Engineer: The target is ribosome-binding factor A from Borreliaceae: MYKNIKKFKLESFIAQEIGNLIVSGGIKDPRIHSFLTVVKVEFSKDLINAKVFMGSIKEGASLDNAVKALNNAKGFIQSQIIKRIKVRSTPKLLFVKDDSLSKSFYVNKLIEGLNTTREN

The starting minibinder is: MEEAIQMIKYLIQMYEKKQESEDENEKQMLYNVMRSAMHNAGILIRDELDEKDLEEFKKMDPNDENFESFMEFILKKLQQ

Predicted complex (target, then binder):
């Protein structure tokens, strides 16, 4: 009960900070783009480690390359989370690709709708 | 600006998919993705909206019954 409350709160903070860094250009890597999304965060039972499942709402850019870039920057990301939420430590982060969005949305059909719409 | 417009359109499409889904795991995944995408979009559009609309955008939730109509409102403002 106690740990679940802390876990939920930390998960939200982690997801928000990742979004901040993705869009603000805090991570200077061209493989990181604004269409990257956090699908979920899974903590180990002892909260020492966290897997961050990344997706992309726009197909075409390699999600694999974006995930590699995030893992290269994980130390920096962890330090920013500590600073923002003023905790003594954060779980060690591991970024992994998640394909559930593309399976759910038929991402090709979503992209086709945007490319073939009446807008310029 | 074009990226922000694309993100708002994706949010509308994800909302429609979430509402028609009967799979609770899919609904939760779409909710999480939409929250993440809204956060990113809010940063991209912060200078394109007046403070009132931006504040309302930051408070909007993918489970809100007014979500789709509000996103359409934002989309129209961005395309002015």
């Amino acid at each position: 009960m106690y740990k679940n409350i802390k876990k939920f709160k930390l998960e939200s903070f982690i997801a928000q900070e990742i979004g901040n860094l993705i869009v603000s250009g805090g991570i200077k890597d061209p493989r990181i783009h604004s269409f990257l999304t956090v699908v979920k965060v899974e903590f180990s039972k002892d909260l020492i480690n966290a897997k961050v499942f990344m997706g992309s709402i726009k197909e075409g850019a390699s999600l694999d390359n974006a995930v590699k870039a995030l893992n290269n920057a994980k130390g920096f990301i962890q330090s920013q989370i500590i600073k923002r939420i003023k905790v003594r430590s954060t779980p060690k982060l591991l970024f992994v690709k998640d394909d559930s969005l593309s399976k759910s949305f038929y991402v090709n059909k979503l992209i086709e709708g945007l490319n073939t719409t009446r807008e310029n | 600006m074009e990226e922000a417009i694309q993100m708002i359109k994706y949010l509308i499409q994800m909302y429609e998919k979430k509402q028609e889904s009967e799979d609770e795991n899919e609904k939760q995944m779409l909710y999480n993705v939409m929250r993440s995408a809204m956060h990113n979009a809010g940063i991209l559009i912060r200078d394109e909206l007046d403070e009132k609309d931006l504040e309302e955008f930051k408070k909007m939730d993918p489970n809100d019954e007014n979500f789709e109509s509000f996103m359409e409102f934002i989309l129209k403002k961005l395309q002015q």

All structures and binding outcomes here are computed, not measured.

True or false: in round one, changing the binder's N to S at position 40 has little effect on binding.

Analyst: False; predicted binding deteriorates. N40 rests against target V23 and hydrogen-bonds to the backbone of target S34 and L36. Serine only grazes target G19 and V23, and is probably too short to make those bonds. The starting design remains our reference, the best so far.

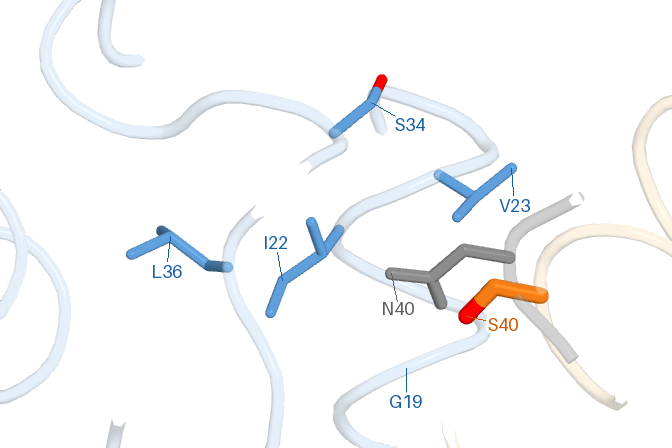
N to S at position 40 near target V23, S34 and L36, with the old side chain gray, the new one orange and target residues blue. The close-ups each come from a single predicted structure, whose polar contacts are dashed; the text goes by what most predictions agree on, which may be fewer bonds.

Engineer: Would V to A at position 33, with I to V at position 43, leave binding unaffected?

Analyst: No, binding is expected to drop. V33 touches target T37, V39 and L101, whereas alanine keeps only L101. V43 still meets target V23, and binder M14 picks up target L101. Lost nonpolar surface may be the cost, but neither change is isolated.

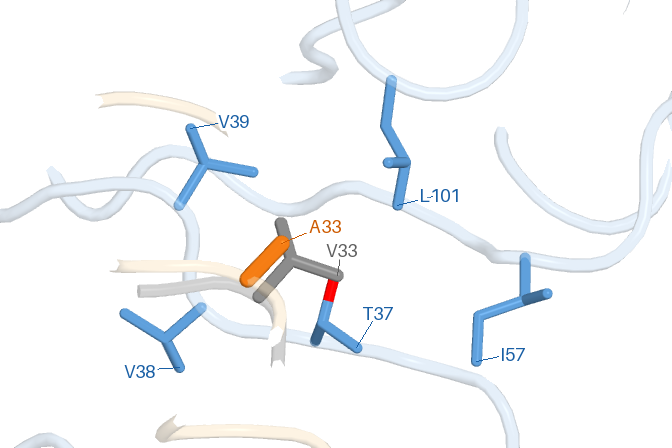
V to A at position 33, with target T37, V39 and L101.

Engineer: Is Q to L at position 6, with V to I at position 33, an improvement on the reference?

Analyst: No, a predicted step backward. Position 6 still lies against target F35, and position 33 against target T37, V39 and L101, so the contacts don't explain the decline.

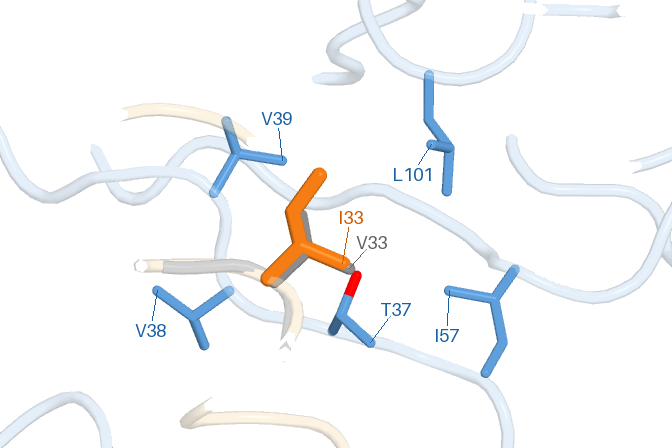
V to I at position 33, with target T37, V39 and L101.

Engineer: Do Y to N at position 10 and N to M at position 40 improve complementarity?

Analyst: No, modelled binding worsens sharply, and the binder cannot be placed reliably. The aromatic ring against target F35 and I57 is gone, and methionine cannot reproduce N40's hydrogen bonds. Either loss could matter.

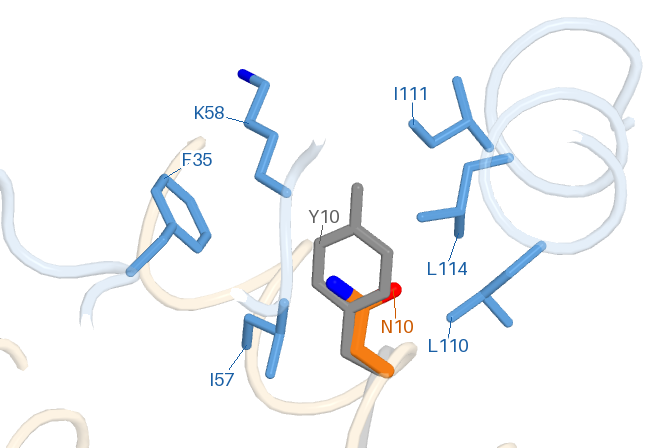
Y to N at position 10, overlaid on the earlier pose, with target F35 and I57.

Engineer: I'm tempted to drop N to Q at position 40. Would I miss a better binder?

Analyst: Yes, keep it; it is predicted to bind better and becomes the reference. Glutamine retains the bonds to the target backbone at S34 and L36, and touches target G19 as well as V23. The same amide on a longer arm seems to fit better, although binder V33 and S36 lose target T37, and binder H39 loses target G19.

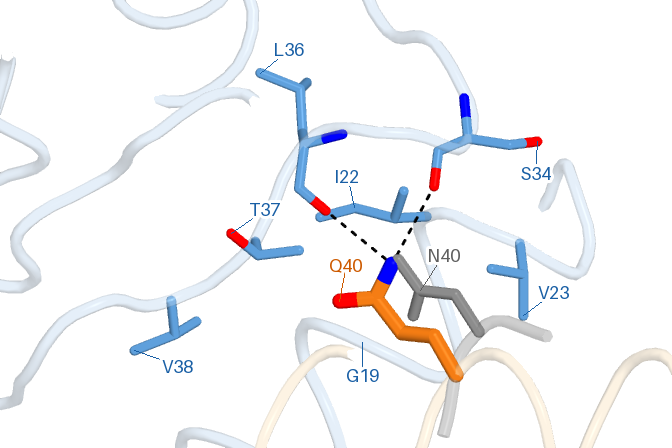
N to Q at position 40, with target G19, V23, S34 and L36.

Engineer: True or false: V to L at position 33 makes little difference.

Analyst: False; computed binding deteriorates badly, with no dependable pose. Valine sits against target V39 and L101, and the longer, differently branched leucine may not fit that space.

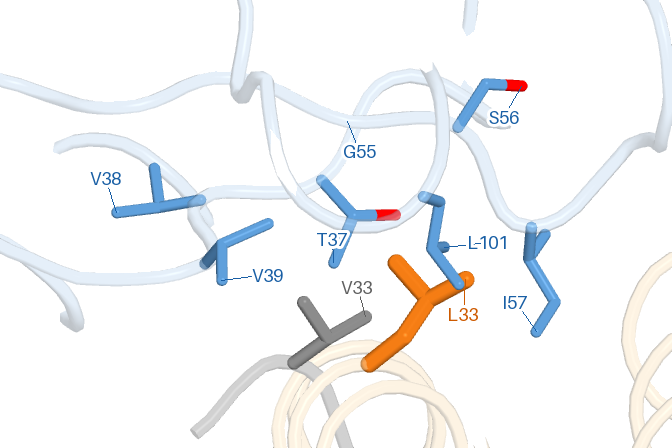
V to L at position 33, with target V39 and L101.

Engineer: Is it true that Y to A at position 10, with A to V at position 37, leaves binding unaffected?

Analyst: No, predicted binding rises, and both changes join the reference. A10 gives up target F35 but keeps I57. A37 only brushes target I57, while valine settles against both it and target T37. Binder Q40 gains packing and a hydrogen bond with T37, though binder N32 loses its bond to the backbone of target V39. Shifting bulk from the first helix to the second may seat the binder better, but the credit belongs to the pair.

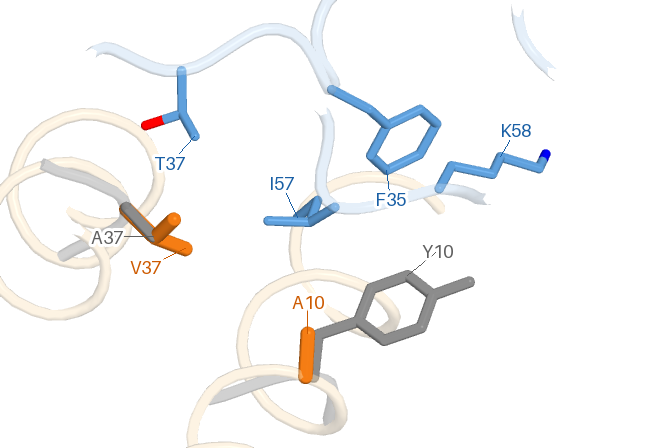
Y to A at position 10 and A to V at position 37, with target F35, T37 and I57.

Engineer: Does Q to E at position 6, with K to I at position 17, improve on the reference?

Analyst: No, they are predicted to be roughly equal. E6 keeps target F35 and adds a salt bridge to target K58. I17 touches target F105 and N108 but loses lysine's hydrogen bond to N108. Gains and losses may cancel, and neither change is kept.

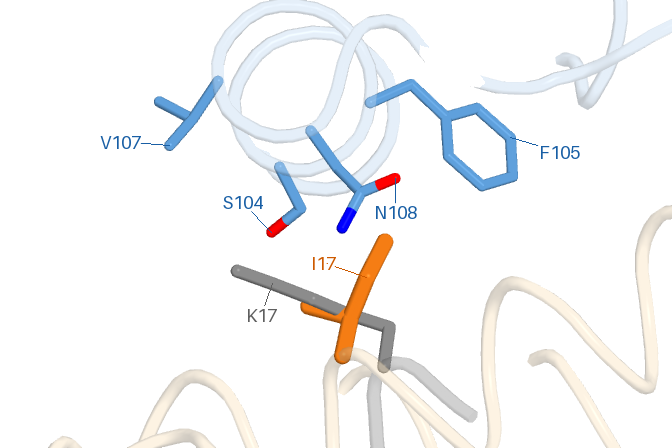
K to I at position 17, with target F105 and N108.

Engineer: Does I to V at position 43 alone improve complementarity?

Analyst: No, modelled binding is about the same, so I43 stays. Valine loses target N20 but holds V23. This hints that position 33 caused the decline in round two, though the reference has since changed.

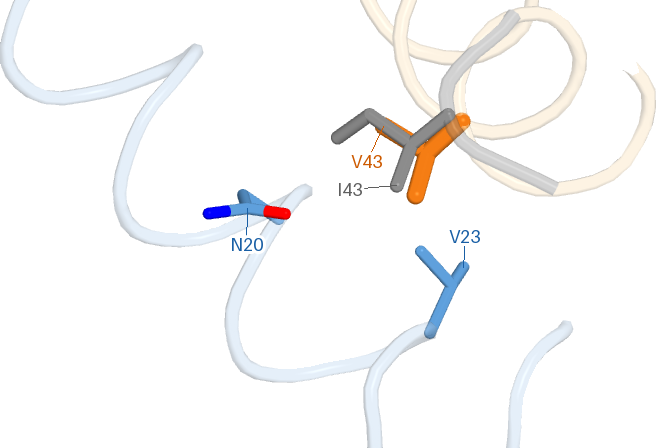
I to V at position 43, with target N20 and V23.

Engineer: Would I miss a better binder by dropping H to L at position 39 with Q to E at position 40?

Analyst: No, drop them; predicted binding declines steeply, leaving no trustworthy pose. Leucine cannot make H39's hydrogen bond to the backbone of target Q16. Glutamate replaces Q40's hydrogen-bond donor with a negative charge, probably a poor partner for backbone carbonyls.

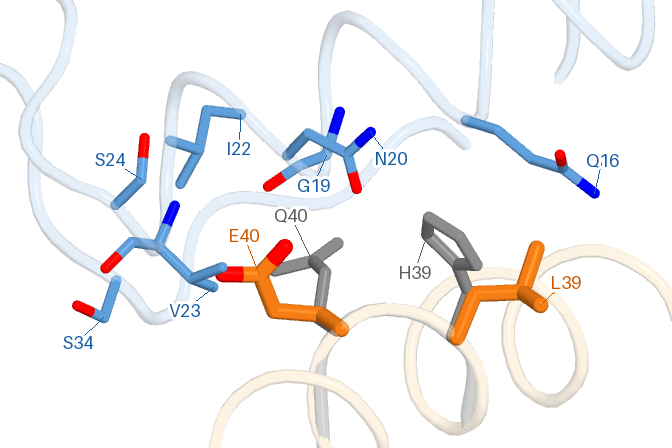
H to L at position 39 and Q to E at position 40, overlaid on the earlier pose, with target Q16, V23 and S34.

Engineer: True or false: H to G at position 39 changes binding very little.

Analyst: True, as modelled, and the reference stands. Glycine loses the bond and packing with target Q16 and only skims target N20. H39 thus looks dispensable, which points toward E40 in the previous round without clearing L39.

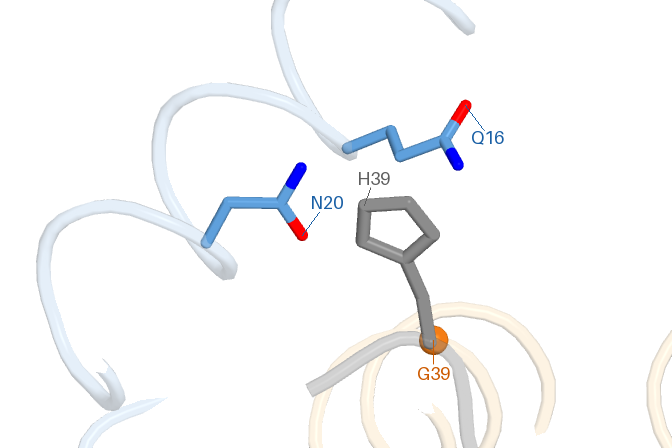
H to G at position 39, with target Q16 and N20.

Engineer: Would E to D at position 3 leave binding unaffected?

Analyst: Yes, essentially unaffected in the prediction. The shorter acid still hydrogen-bonds to target S34 and touches F35. E3 stays.

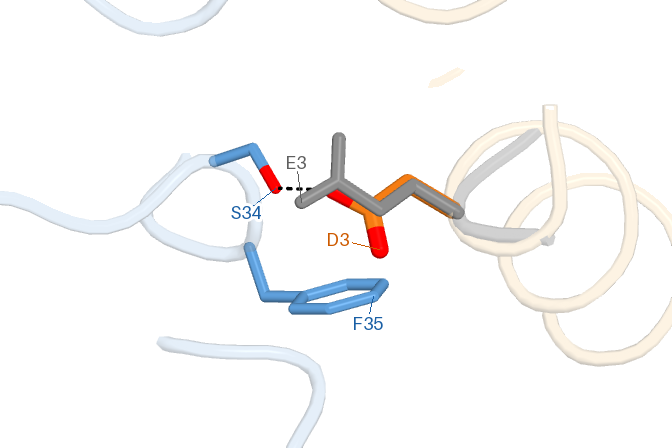
E to D at position 3, with the old binder overlaid on the new pose beside target S34 and F35.

Engineer: Is Q to L at position 6, with M to E at position 14, an improvement?

Analyst: No, a large predicted step backward. L6 keeps target F35 and adds L114, but E14 loses methionine's contact with target F105 and hardly reaches L101. The binder shifts, breaking the bonds from its E3 and E26 to target S34 and S104, and parting its V37 from target I57. A charge beside a nonpolar patch is a plausible cause, though it is not isolated.

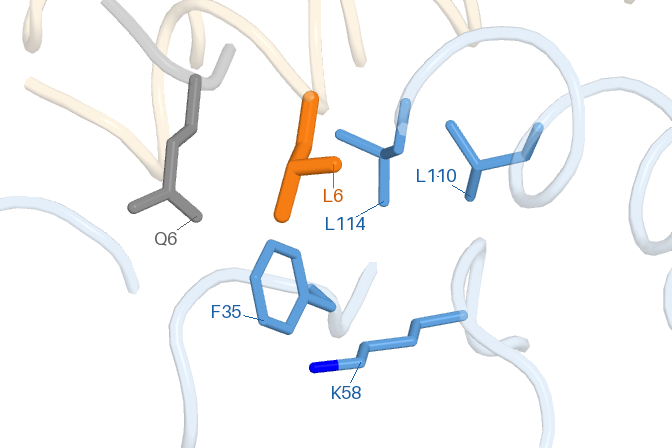
Q to L at position 6, with target F35 and L114.

Engineer: Does I to P at position 43 improve the fit?

Analyst: No, computed binding is far worse, and no convincing complex emerges. Isoleucine lies against target N20 and V23. Since the smaller valine is tolerated, proline probably does its harm by disrupting the binder's second helix.

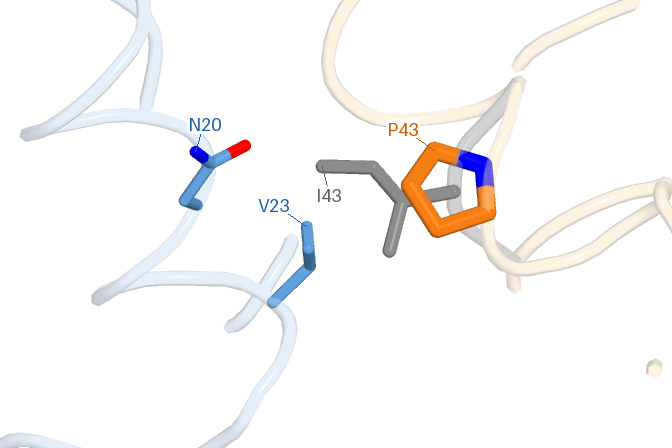
I to P at position 43, overlaid on the earlier pose, with target N20 and V23.

Engineer: I'm tempted to skip K to V at position 17. Would I miss a better binder?

Analyst: No, it is expected to bind about the same, so K17 stays. Valine trades the bond and packing with target N108 for contact with target Y106, again suggesting that this bond is optional.

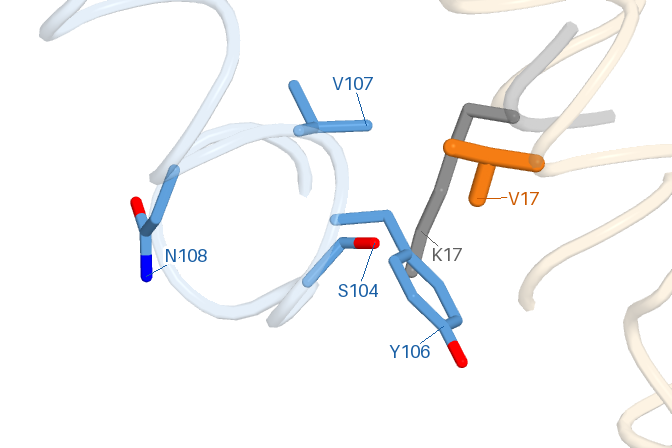
K to V at position 17, with target Y106 and N108.

Engineer: True or false: E to K at position 3, with L to R at position 30, matters very little.

Analyst: False; predicted binding deteriorates greatly. K3 still bonds to target S34 and touches F35. L30 only grazes target L101, and arginine finds no stable partner on the target. These contacts don't explain so large a fall, though the added positive charge might contribute.

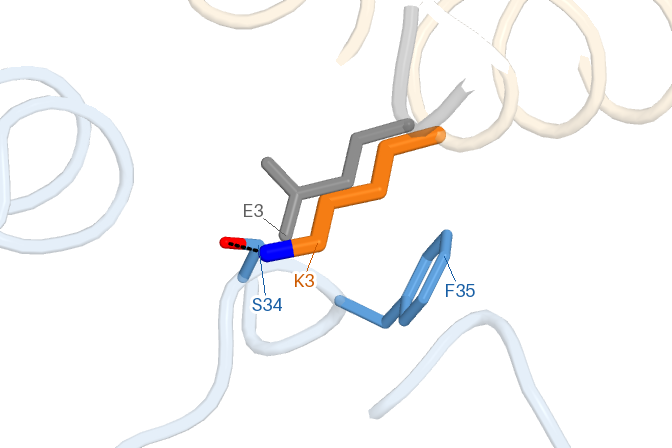
E to K at position 3, with target S34 and F35.

Engineer: Is it true that M to H at position 7 leaves binding unaffected?

Analyst: Yes, modelled binding hardly moves, and M7 stays. Histidine keeps the contacts with target S34, F35 and I57. It gains a hydrogen bond to the S34 backbone while binder Q40 loses its own, perhaps an even exchange.

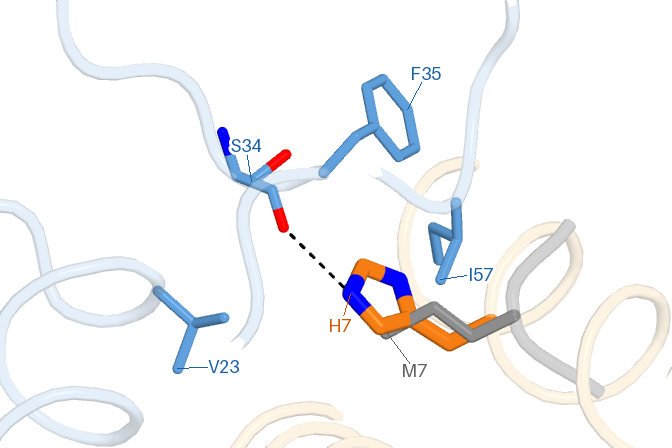
M to H at position 7, with target S34, F35 and I57.

Engineer: Is V to W at position 37 an improvement on the reference?

Analyst: No, a major predicted step backward, with no reliable placement. Valine fits against target T37 and I57, where tryptophan's double ring is probably too bulky.

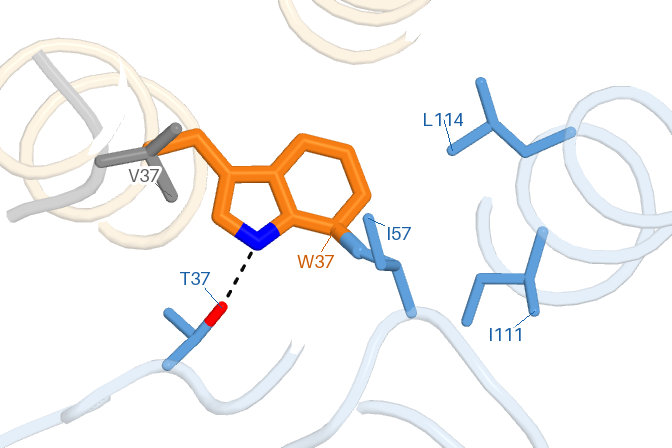
V to W at position 37, with target T37 and I57.

Engineer: Which design is best overall?

Analyst: The one from round seven, predicted to bind far better than the start. It carries Y to A at position 10, A to V at position 37 and N to Q at position 40.

Its sequence is: MEEAIQMIKALIQMYEKKQESEDENEKQMLYNVMRSVMHQAGILIRDELDEKDLEEFKKMDPNDENFESFMEFILKKLQQ

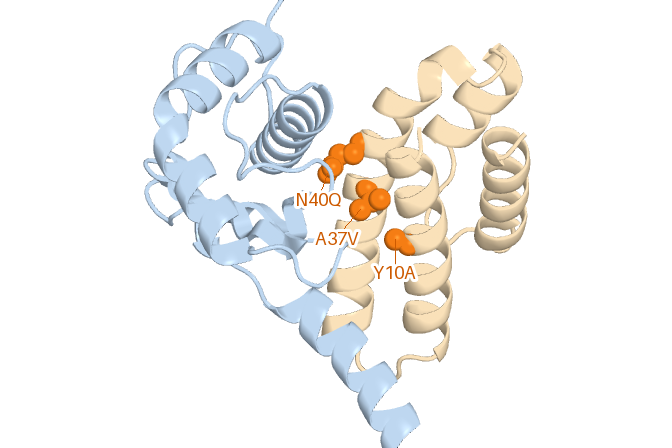
The final complex, with the target pale blue, the binder pale orange and side chains that differ from the start as orange spheres.

Engineer: What does this target want from a binder?

Analyst: The predictions favor a neutral amide at binder position 40, preferably glutamine, bonding to target T37 and the backbone of S34 and L36. They favor compact valines at position 33, against target V39, and at position 37, against target T37 and I57, the latter paired with alanine at position 10. Nonpolar side chains flank this center, with binder M7 on target F35, M14 on target F105, and I43 and L44 on target V23. Binder positions 3, 7, 17 and 39 each tolerate a single substitution, as does position 43 with valine.

The predictions argue against serine at 40, leucine at 33, tryptophan at 37 and proline at 43. New charges at 14, 30 or 40, or a reversed charge at 3, also look risky, though that evidence comes only from paired changes.